Interviewer: The target is the Gp37 protein from Microbacteriaceae: MADPVSQEVELKRALAQYLHDQQVGVYKAGTIPYTATERGIFTNGPDLPTTLDNCIVLTSRRPIPEGRSNLVFPIDILSRVKGNRIAAGNLAGFIFDALDHKEGVPPGMHISWAWEFSRLDYSADSNGRTASIQTFYFRGRRRGA

The starting design is an 84-residue minibinder: GNEITVKGNATAKLDSAEVDDRGRASIEITVTLPDGTTVPFDGSFNARNPADFSIPIENKTLIRIRAFVRDGDVNVEVTVEDLN

Here is the predicted structure of the unmutated complex.
Amino acid sequence: MADPVSQEVELKRALAQYLHDQQVGVYKAGTIPYTATERGIFTNGPDLPTTLDNCIVLTSRRPIPEGRSNLVFPIDILSRVKGNRIAAGNLAGFIFDALDHKEGVPPGMHISWAWEFSRLDYSADSNGRTASIQTFYFRGRRRGA
Amino acid sequence: GNEITVKGNATAKLDSAEVDDRGRASIEITVTLPDGTTVPFDGSFNARNPADFSIPIENKTLIRIRAFVRDGDVNVEVTVEDLN
């Protein structure tokens, strides 16, 4: 017995695959583990992986209605590296370049427009892990509209 | 003026804050946790809409930062929770 997959979950999965296709990170479906050298993409935010230094974690926020036909989907993209702020900023910049002011991204989700709403940079912990969290908005057609 | 408030067992300092002429707000914040650990944050957001960040630190501490602009002044609200 399995529940149907919601539009926001499908969007996160599509986004994870798109970031993989853009060589921003590695996305593996199911329960296949990531190696220590892979920048793994996780769709189960806000949970963070404990043993991997490098990762991207996607967290859905509540969708925002836009008329009867559209939703805006906020997604937090946490990107973490074992490295300094320059390395973390470079990764956040790759994410920004892949998503900001883009049409039809991720593909297959009827997204008309995507953009960065906000960004926060920080040192994530004492293990030399440095992170950014970027909120991207994805404007698209409401399923069943 | 610009303001910062803290809820929870921590302190925080608003190191800088400004709103530019295009409506973009920028903040620099340092949060000090009970064990003495300092976490610097550098962020930006649209001045017309509140920003809300949820930052888990090693799955042990959750730092929430809500930022908004009121009458040209940047306001920051920091909440710190233990997750254990």
């Amino acid at each position: 017995m399995a529940d149907p997959v919601s539009q926001e979950v499908e969007l996160k999965r599509a986004l994870a695959q798109y970031l993989h296709d853009q060589q921003v990170g590695v996305y593996k479906a199911g329960t296949i583990p990531y190696t220590a050298t892979e920048r793994g993409i996780f769709t189960n935010g806000p949970d963070l992986p404990t043993t991997l230094d490098n990762c991207i974690v996607l967290t859905s926020r509540r969708p925002i209605p836009e008329g009867r036909s559209n939703l805006v989907f906020p997604i937090d993209i946490l990107s973490r590296v074992k490295g300094n702020r320059i390395a973390a900023g470079n990764l956040a910049g790759f994410i920004f370049d892949a998503l900001d002011h883009k049409e039809g991204v991720p593909p297959g989700m009827h997204i008309s427009w995507a953009w960065e709403f906000s960004r926060l940079d920080y040192s994530a912990d004492s293990n030399g892990r440095t992170a950014s969290i970027q909120t991207f908005y994805f404007r698209g057609r409401r399923r069943g509209a | 003026g610009n303001e910062i408030t803290v809820k929870g067992n921590a302190t925080a300092k608003l190191d800088s804050a400004e709103v530019d002429d295009r409506g973009r707000a920028s903040i620099e914040i340092t949060v000090t946790l009970p064990d003495g650990t300092t976490v610097p944050f550098d962020g930006s957001f649209n001045a017309r809409n509140p920003a809300d960040f949820s930052i888990p630190i090693e799955n042990k501490t959750l730092i929430r930062i809500r930022a908004f602009v009121r009458d040209g002044d940047v306001n920051v609200e920091v909440t710190v929770e233990d997750l254990n």

Where do they meet?

Designer: Binder strand 4 pairs with an exposed target strand, Asp42 and Ser44 making backbone hydrogen bonds to the target's Asp121 and Arg119. Alongside, binder Phe41, Phe53 and Ile55 cover a hydrophobic patch formed by target Leu120, Tyr122 and Ile133. All structures and outcomes here are computed, not measured.

Interviewer: In a binder loop, Asn59 hydrogen-bonds to the backbone of target Leu48. Is asparagine 59 to histidine harmful or helpful to the complex?

Designer: Neither; it is predicted to be roughly neutral, so the starting design remains the baseline. Histidine rests against target Thr50, perhaps offsetting the lost bond.

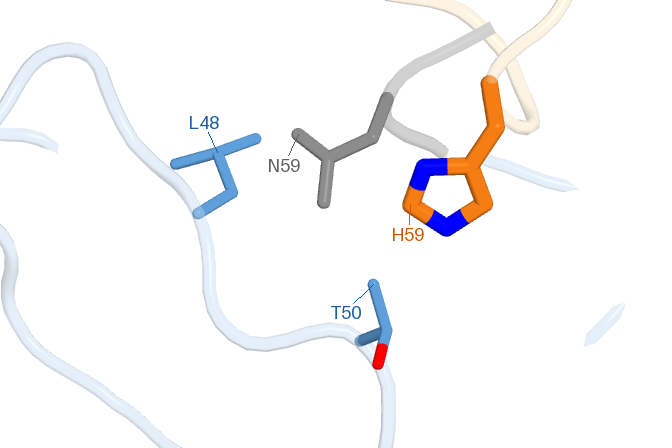
Asparagine 59 to histidine, with the old side chain gray, the new one orange, and target Leu48 and Thr50 blue. In every panel, a dashed line is a polar contact in that particular model; the discussion ignores those that don't recur across predictions.

Interviewer: Ile55, on binder strand 5, contacts target Leu120 and Tyr122. What does isoleucine 55 to valine do to predicted affinity?

Designer: Raises it, making this candidate the baseline. Valine touches target Tyr122 and Ile133. It keeps the branching that suits a strand, and its smaller size may fit the patch better.

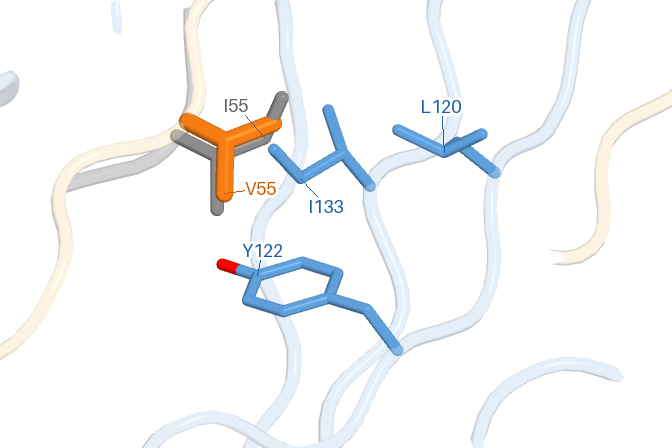
Isoleucine 55 to valine, beside target Leu120, Tyr122 and Ile133.

Interviewer: Binder Ser44 and Asn59 bond to the target backbone at Arg119 and Leu48. Gain, loss or no change from serine 44 to aspartate with asparagine 59 to phenylalanine?

Designer: A large predicted loss, with no reliable placement of the binder. Aspartate favors strands poorly and might disturb the pairing, but either replacement could be responsible.

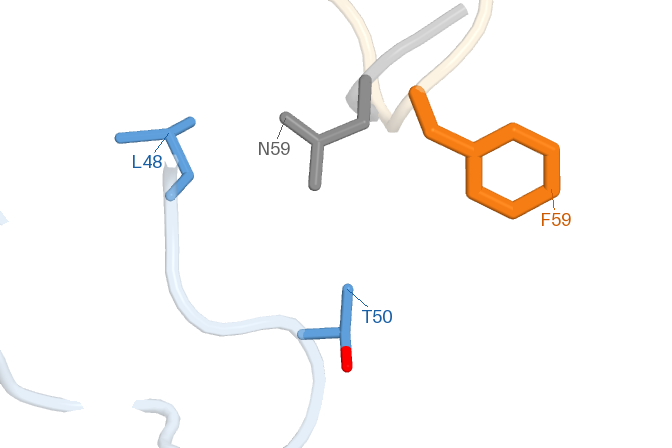
Asparagine 59 to phenylalanine, overlaid on the baseline pose near target Leu48 and Thr50.

Interviewer: On binder strand 4, Gly43 grazes target Arg119 and Leu120, and Phe45 grazes target Phe117 and Ser118. Does glycine 43 to aspartate with phenylalanine 45 to tyrosine make the association less stable?

Designer: Yes, far less stable in the prediction, and no convincing arrangement emerges. Added polar groups may be hard to accommodate on the pairing strand, though their effects cannot be separated.

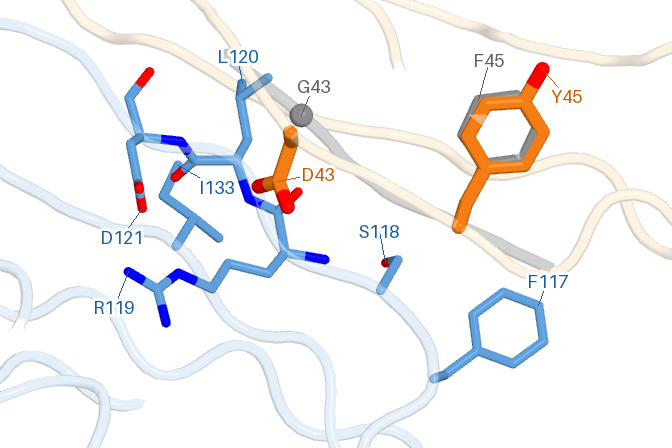
Glycine 43 to aspartate and phenylalanine 45 to tyrosine, overlaid on the baseline pose along target Phe117 to Asp121.

Interviewer: Binder loop residue Asn49 touches target Phe117, while binder Phe53 covers target Ser118, Arg119 and Leu120. Is asparagine 49 to arginine with phenylalanine 53 to tryptophan harmful or helpful?

Designer: Helpful, by prediction, and both enter the baseline. Arginine adds a hydrogen bond to target Tyr137, and tryptophan also reaches target Ile133. Elsewhere, binder Asn46 pairs with target Phe117, and binder Asp52 gains a salt bridge to target Arg61. Fuller packing and longer pairing may explain it, but neither replacement earns the credit alone.

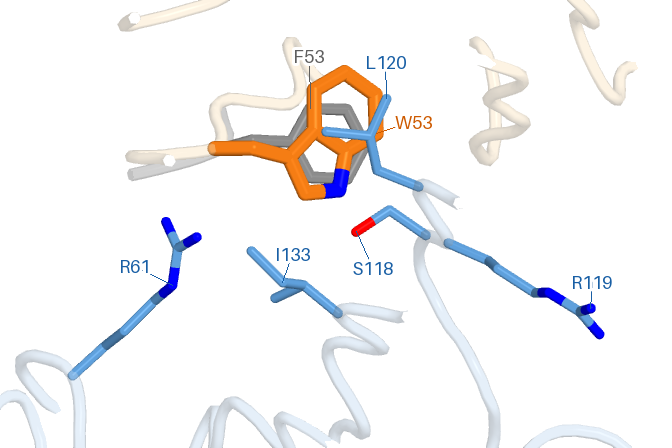
Phenylalanine 53 to tryptophan, among target Arg61, Ser118, Arg119, Leu120 and Ile133.

Interviewer: Arg24, on binder strand 3, forms a salt bridge with target Glu116 and bonds to the backbone there and at Phe117. What does arginine 24 to leucine do to predicted affinity?

Designer: Nothing meaningful, so arginine stays. Leucine makes no lasting contact, suggesting those polar bonds offer little advantage over bonds to water.

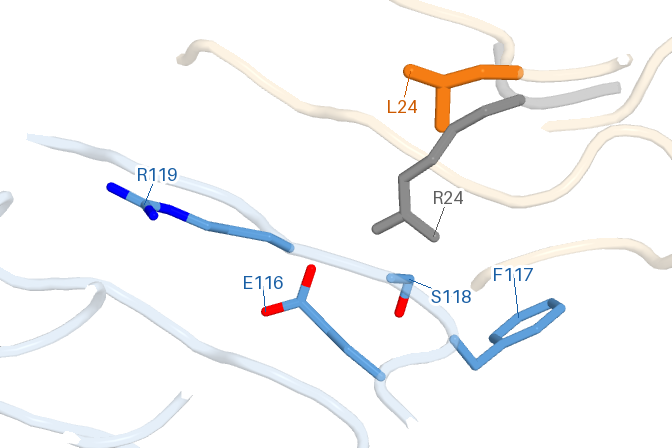
Arginine 24 to leucine, near target Glu116 and Phe117.

Interviewer: Thr38, on binder strand 4, has no consistent target contact. Gain, loss or no change from threonine 38 to valine?

Designer: No change is predicted. The similarly shaped valine also stays clear of the target, which probably explains it.

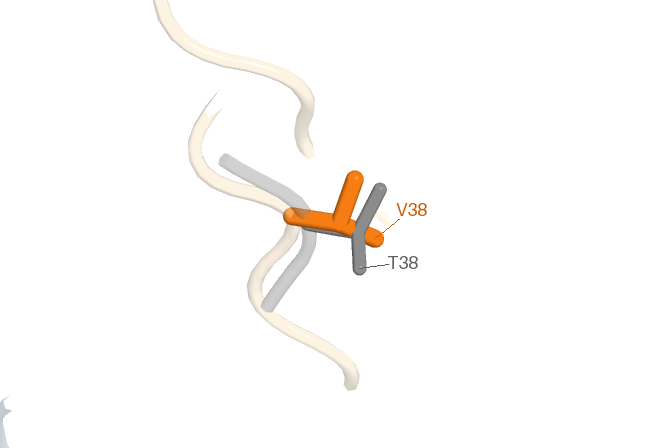
Threonine 38 to valine, with no target residue close enough to show.

Interviewer: Binder Trp53 covers target Ser118 to Leu120 and Ile133, while Ile57, on the same binder strand, brushes target Ala124. Does tryptophan 53 to asparagine with isoleucine 57 to methionine destabilize the association?

Designer: Yes, the modelled association is far less stable. The binder shifts, and its Arg24 loses its bonds. Asparagine hydrogen-bonds to target Ser118, Ile133 and Thr135, while methionine skims target Leu48. The new bonds probably cannot replace a broad aromatic surface, although methionine may share the blame.

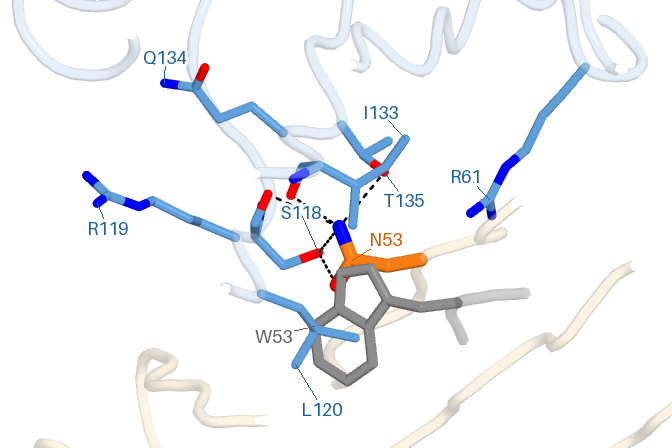
Tryptophan 53 to asparagine, near target Ser118, Leu120, Ile133 and Thr135.

Interviewer: Binder loop residue Glu58 hydrogen-bonds to target Ser126 but lies near target Asp125, another negative charge. Is glutamate 58 to leucine harmful or helpful?

Designer: Neither, in the prediction, and glutamate stays. Leucine leans on Asp125; relief from repulsion may balance the lost hydrogen bonds.

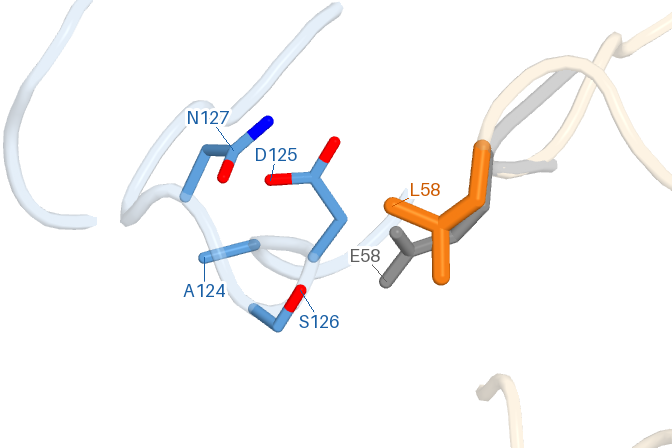
Glutamate 58 to leucine, beside target Asp125 and Ser126.

Interviewer: Binder Ser54 lightly contacts target Ile133, and Glu77, on binder strand 7, has no regular target partner. What does serine 54 to arginine with glutamate 77 to proline do to predicted affinity?

Designer: It holds steady, and neither is kept. Arginine approaches the like-charged target Arg61, and proline usually disrupts strands, so the contacts do not explain this tolerance.

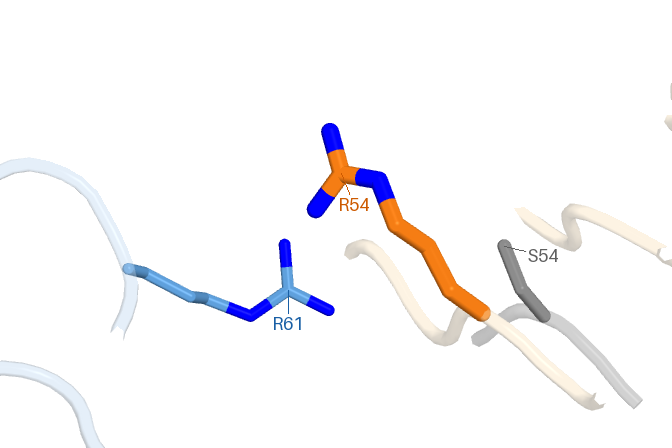
Serine 54 to arginine, near target Arg61.

Interviewer: Pro40, on binder strand 4, skims target Arg85 and Asp121 to Ser123. Gain, loss or no change from proline 40 to alanine?

Designer: No computed change. Alanine still brushes Asp121 to Ser123, so the proline ring seems to add little.

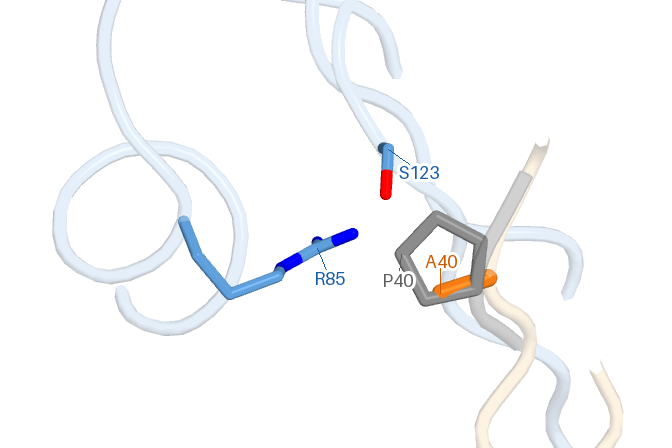
Proline 40 to alanine, near target Arg85 and Ser123.

Interviewer: Binder Val55 rests on target Tyr122, and Ile65, on binder strand 6, on target Leu120. Does valine 55 to phenylalanine with isoleucine 65 to arginine make the association less stable?

Designer: Yes, much less stable, as modelled. Phenylalanine reaches target Leu78 and Ile133, and binder Trp53 loses its contact with Ile133. Arginine lies against Leu120 and hydrogen-bonds to Tyr122. Crowding, a charge in the hydrophobic patch, or both could be responsible.

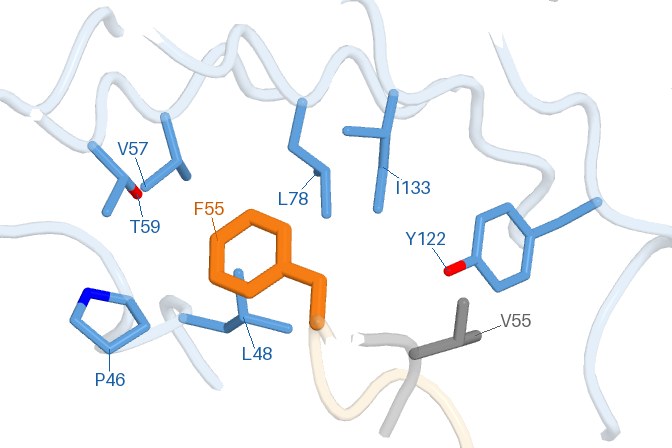
Valine 55 to phenylalanine, among target Leu78, Tyr122 and Ile133.

Interviewer: Binder Phe41 covers target Leu120 and Tyr122, while binder Arg49 engages target Phe117 and Tyr137. Is phenylalanine 41 to aspartate with arginine 49 to lysine harmful or helpful?

Designer: Very harmful, by prediction, leaving the binder's position uncertain. Trading an aromatic ring for a charge against the patch is the likelier cause, though this candidate does not isolate it.

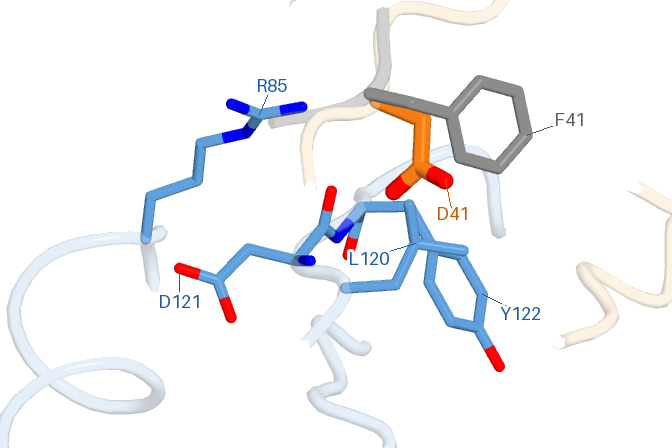
Phenylalanine 41 to aspartate, overlaid on the baseline pose near target Leu120 and Tyr122.

Interviewer: Binder Ile65 touches target Leu120. What does isoleucine 65 to alanine do to predicted affinity?

Designer: Lowers it, so isoleucine stays. Alanine loses the contact, probably being too short to help cover Leu120.

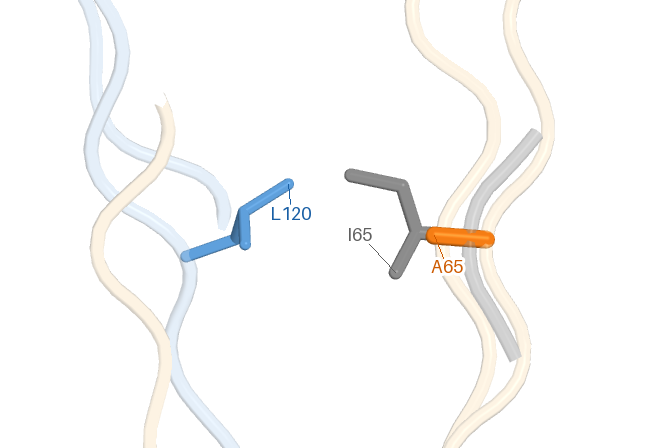
Isoleucine 65 to alanine, opposite target Leu120.

Interviewer: Pro56, on binder strand 5, sits against target Leu48. Gain, loss or no change from proline 56 to valine?

Designer: A predicted gain, and valine joins the baseline. It only grazes target Tyr122 and Ala124, but binder Glu58 gains a backbone bond with Ala124 and escapes the charge of target Asp125. Removing proline's constraint may let the strand align better.

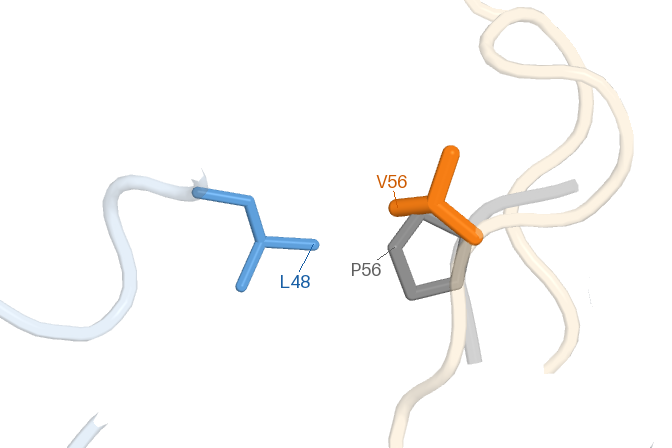
Proline 56 to valine, near target Leu48.

Interviewer: Binder Asp42 pairs with target Asp121 and forms a salt bridge with target Arg85. Does aspartate 42 to methionine make the association less stable?

Designer: No, computed stability is about the same, and aspartate stays. Methionine gives up the salt bridge but preserves the backbone bond, which may matter more.

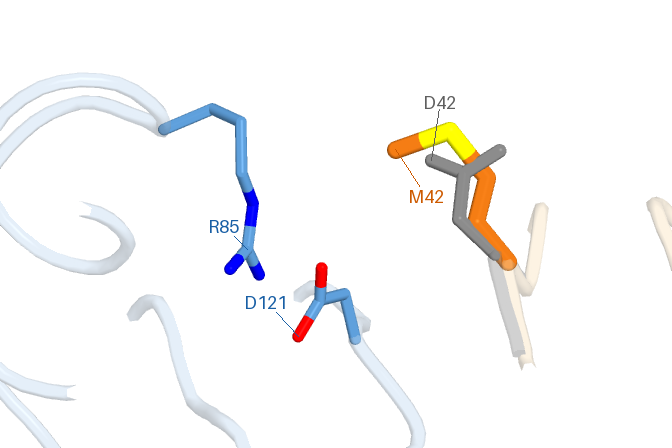
Aspartate 42 to methionine, beside target Arg85 and Asp121.

Interviewer: Binder Arg49 now lies against target Phe117 and Tyr137. Is arginine 49 to phenylalanine harmful or helpful?

Designer: Neither; the prediction is roughly neutral, and the baseline stands. Phenylalanine touches only Phe117, suggesting that the charge and the Tyr137 contact are dispensable.

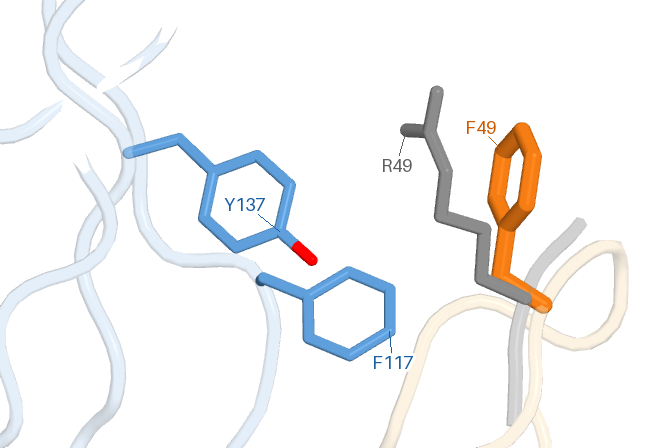
Arginine 49 to phenylalanine, beside target Phe117 and Tyr137.

Interviewer: Which candidate ranks best overall?

Designer: The one combining isoleucine 55 to valine, asparagine 49 to arginine, phenylalanine 53 to tryptophan and proline 56 to valine. It has a confidently modelled interface and is predicted to bind far better than the start: GNEITVKGNATAKLDSAEVDDRGRASIEITVTLPDGTTVPFDGSFNARRPADWSVVIENKTLIRIRAFVRDGDVNVEVTVEDLN

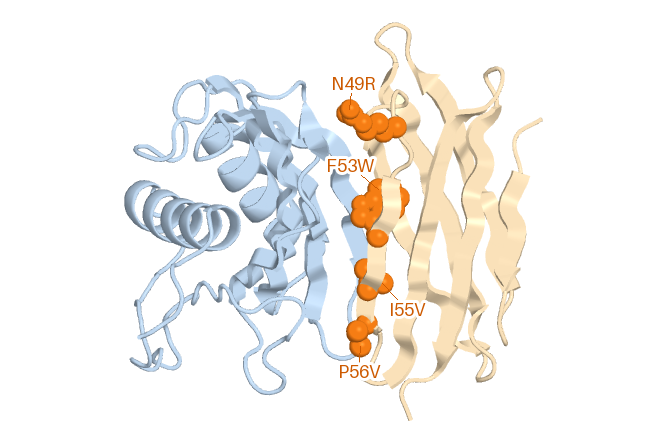
The whole final complex, with the target pale blue, the binder pale orange, and side chains differing from the start as orange spheres.

Interviewer: What does this target want from a binder?

Designer: The predictions favor backbone pairing beside well-fitted hydrophobic packing. Binder positions 42, 44, 46 and 58 pair with target Asp121, Arg119, Phe117 and Ala124, with valine preferred to proline at binder position 56. Over target Leu120, Tyr122 and Ile133, the favored binder has aromatic rings at 41 and 53, a compact valine at 55, and a hydrophobic side chain with isoleucine's reach at 65. Its positions 24, 38, 40, 42, 49 and 58 each tolerate a nonpolar replacement, so salt bridges appear secondary.

The predictions disfavor trimming binder position 65 to alanine. Less certainly, because these replacements come in pairs, they warn against aspartate at 41, 43 or 44, a small polar residue at 53, bulk at 55 and charge at 65.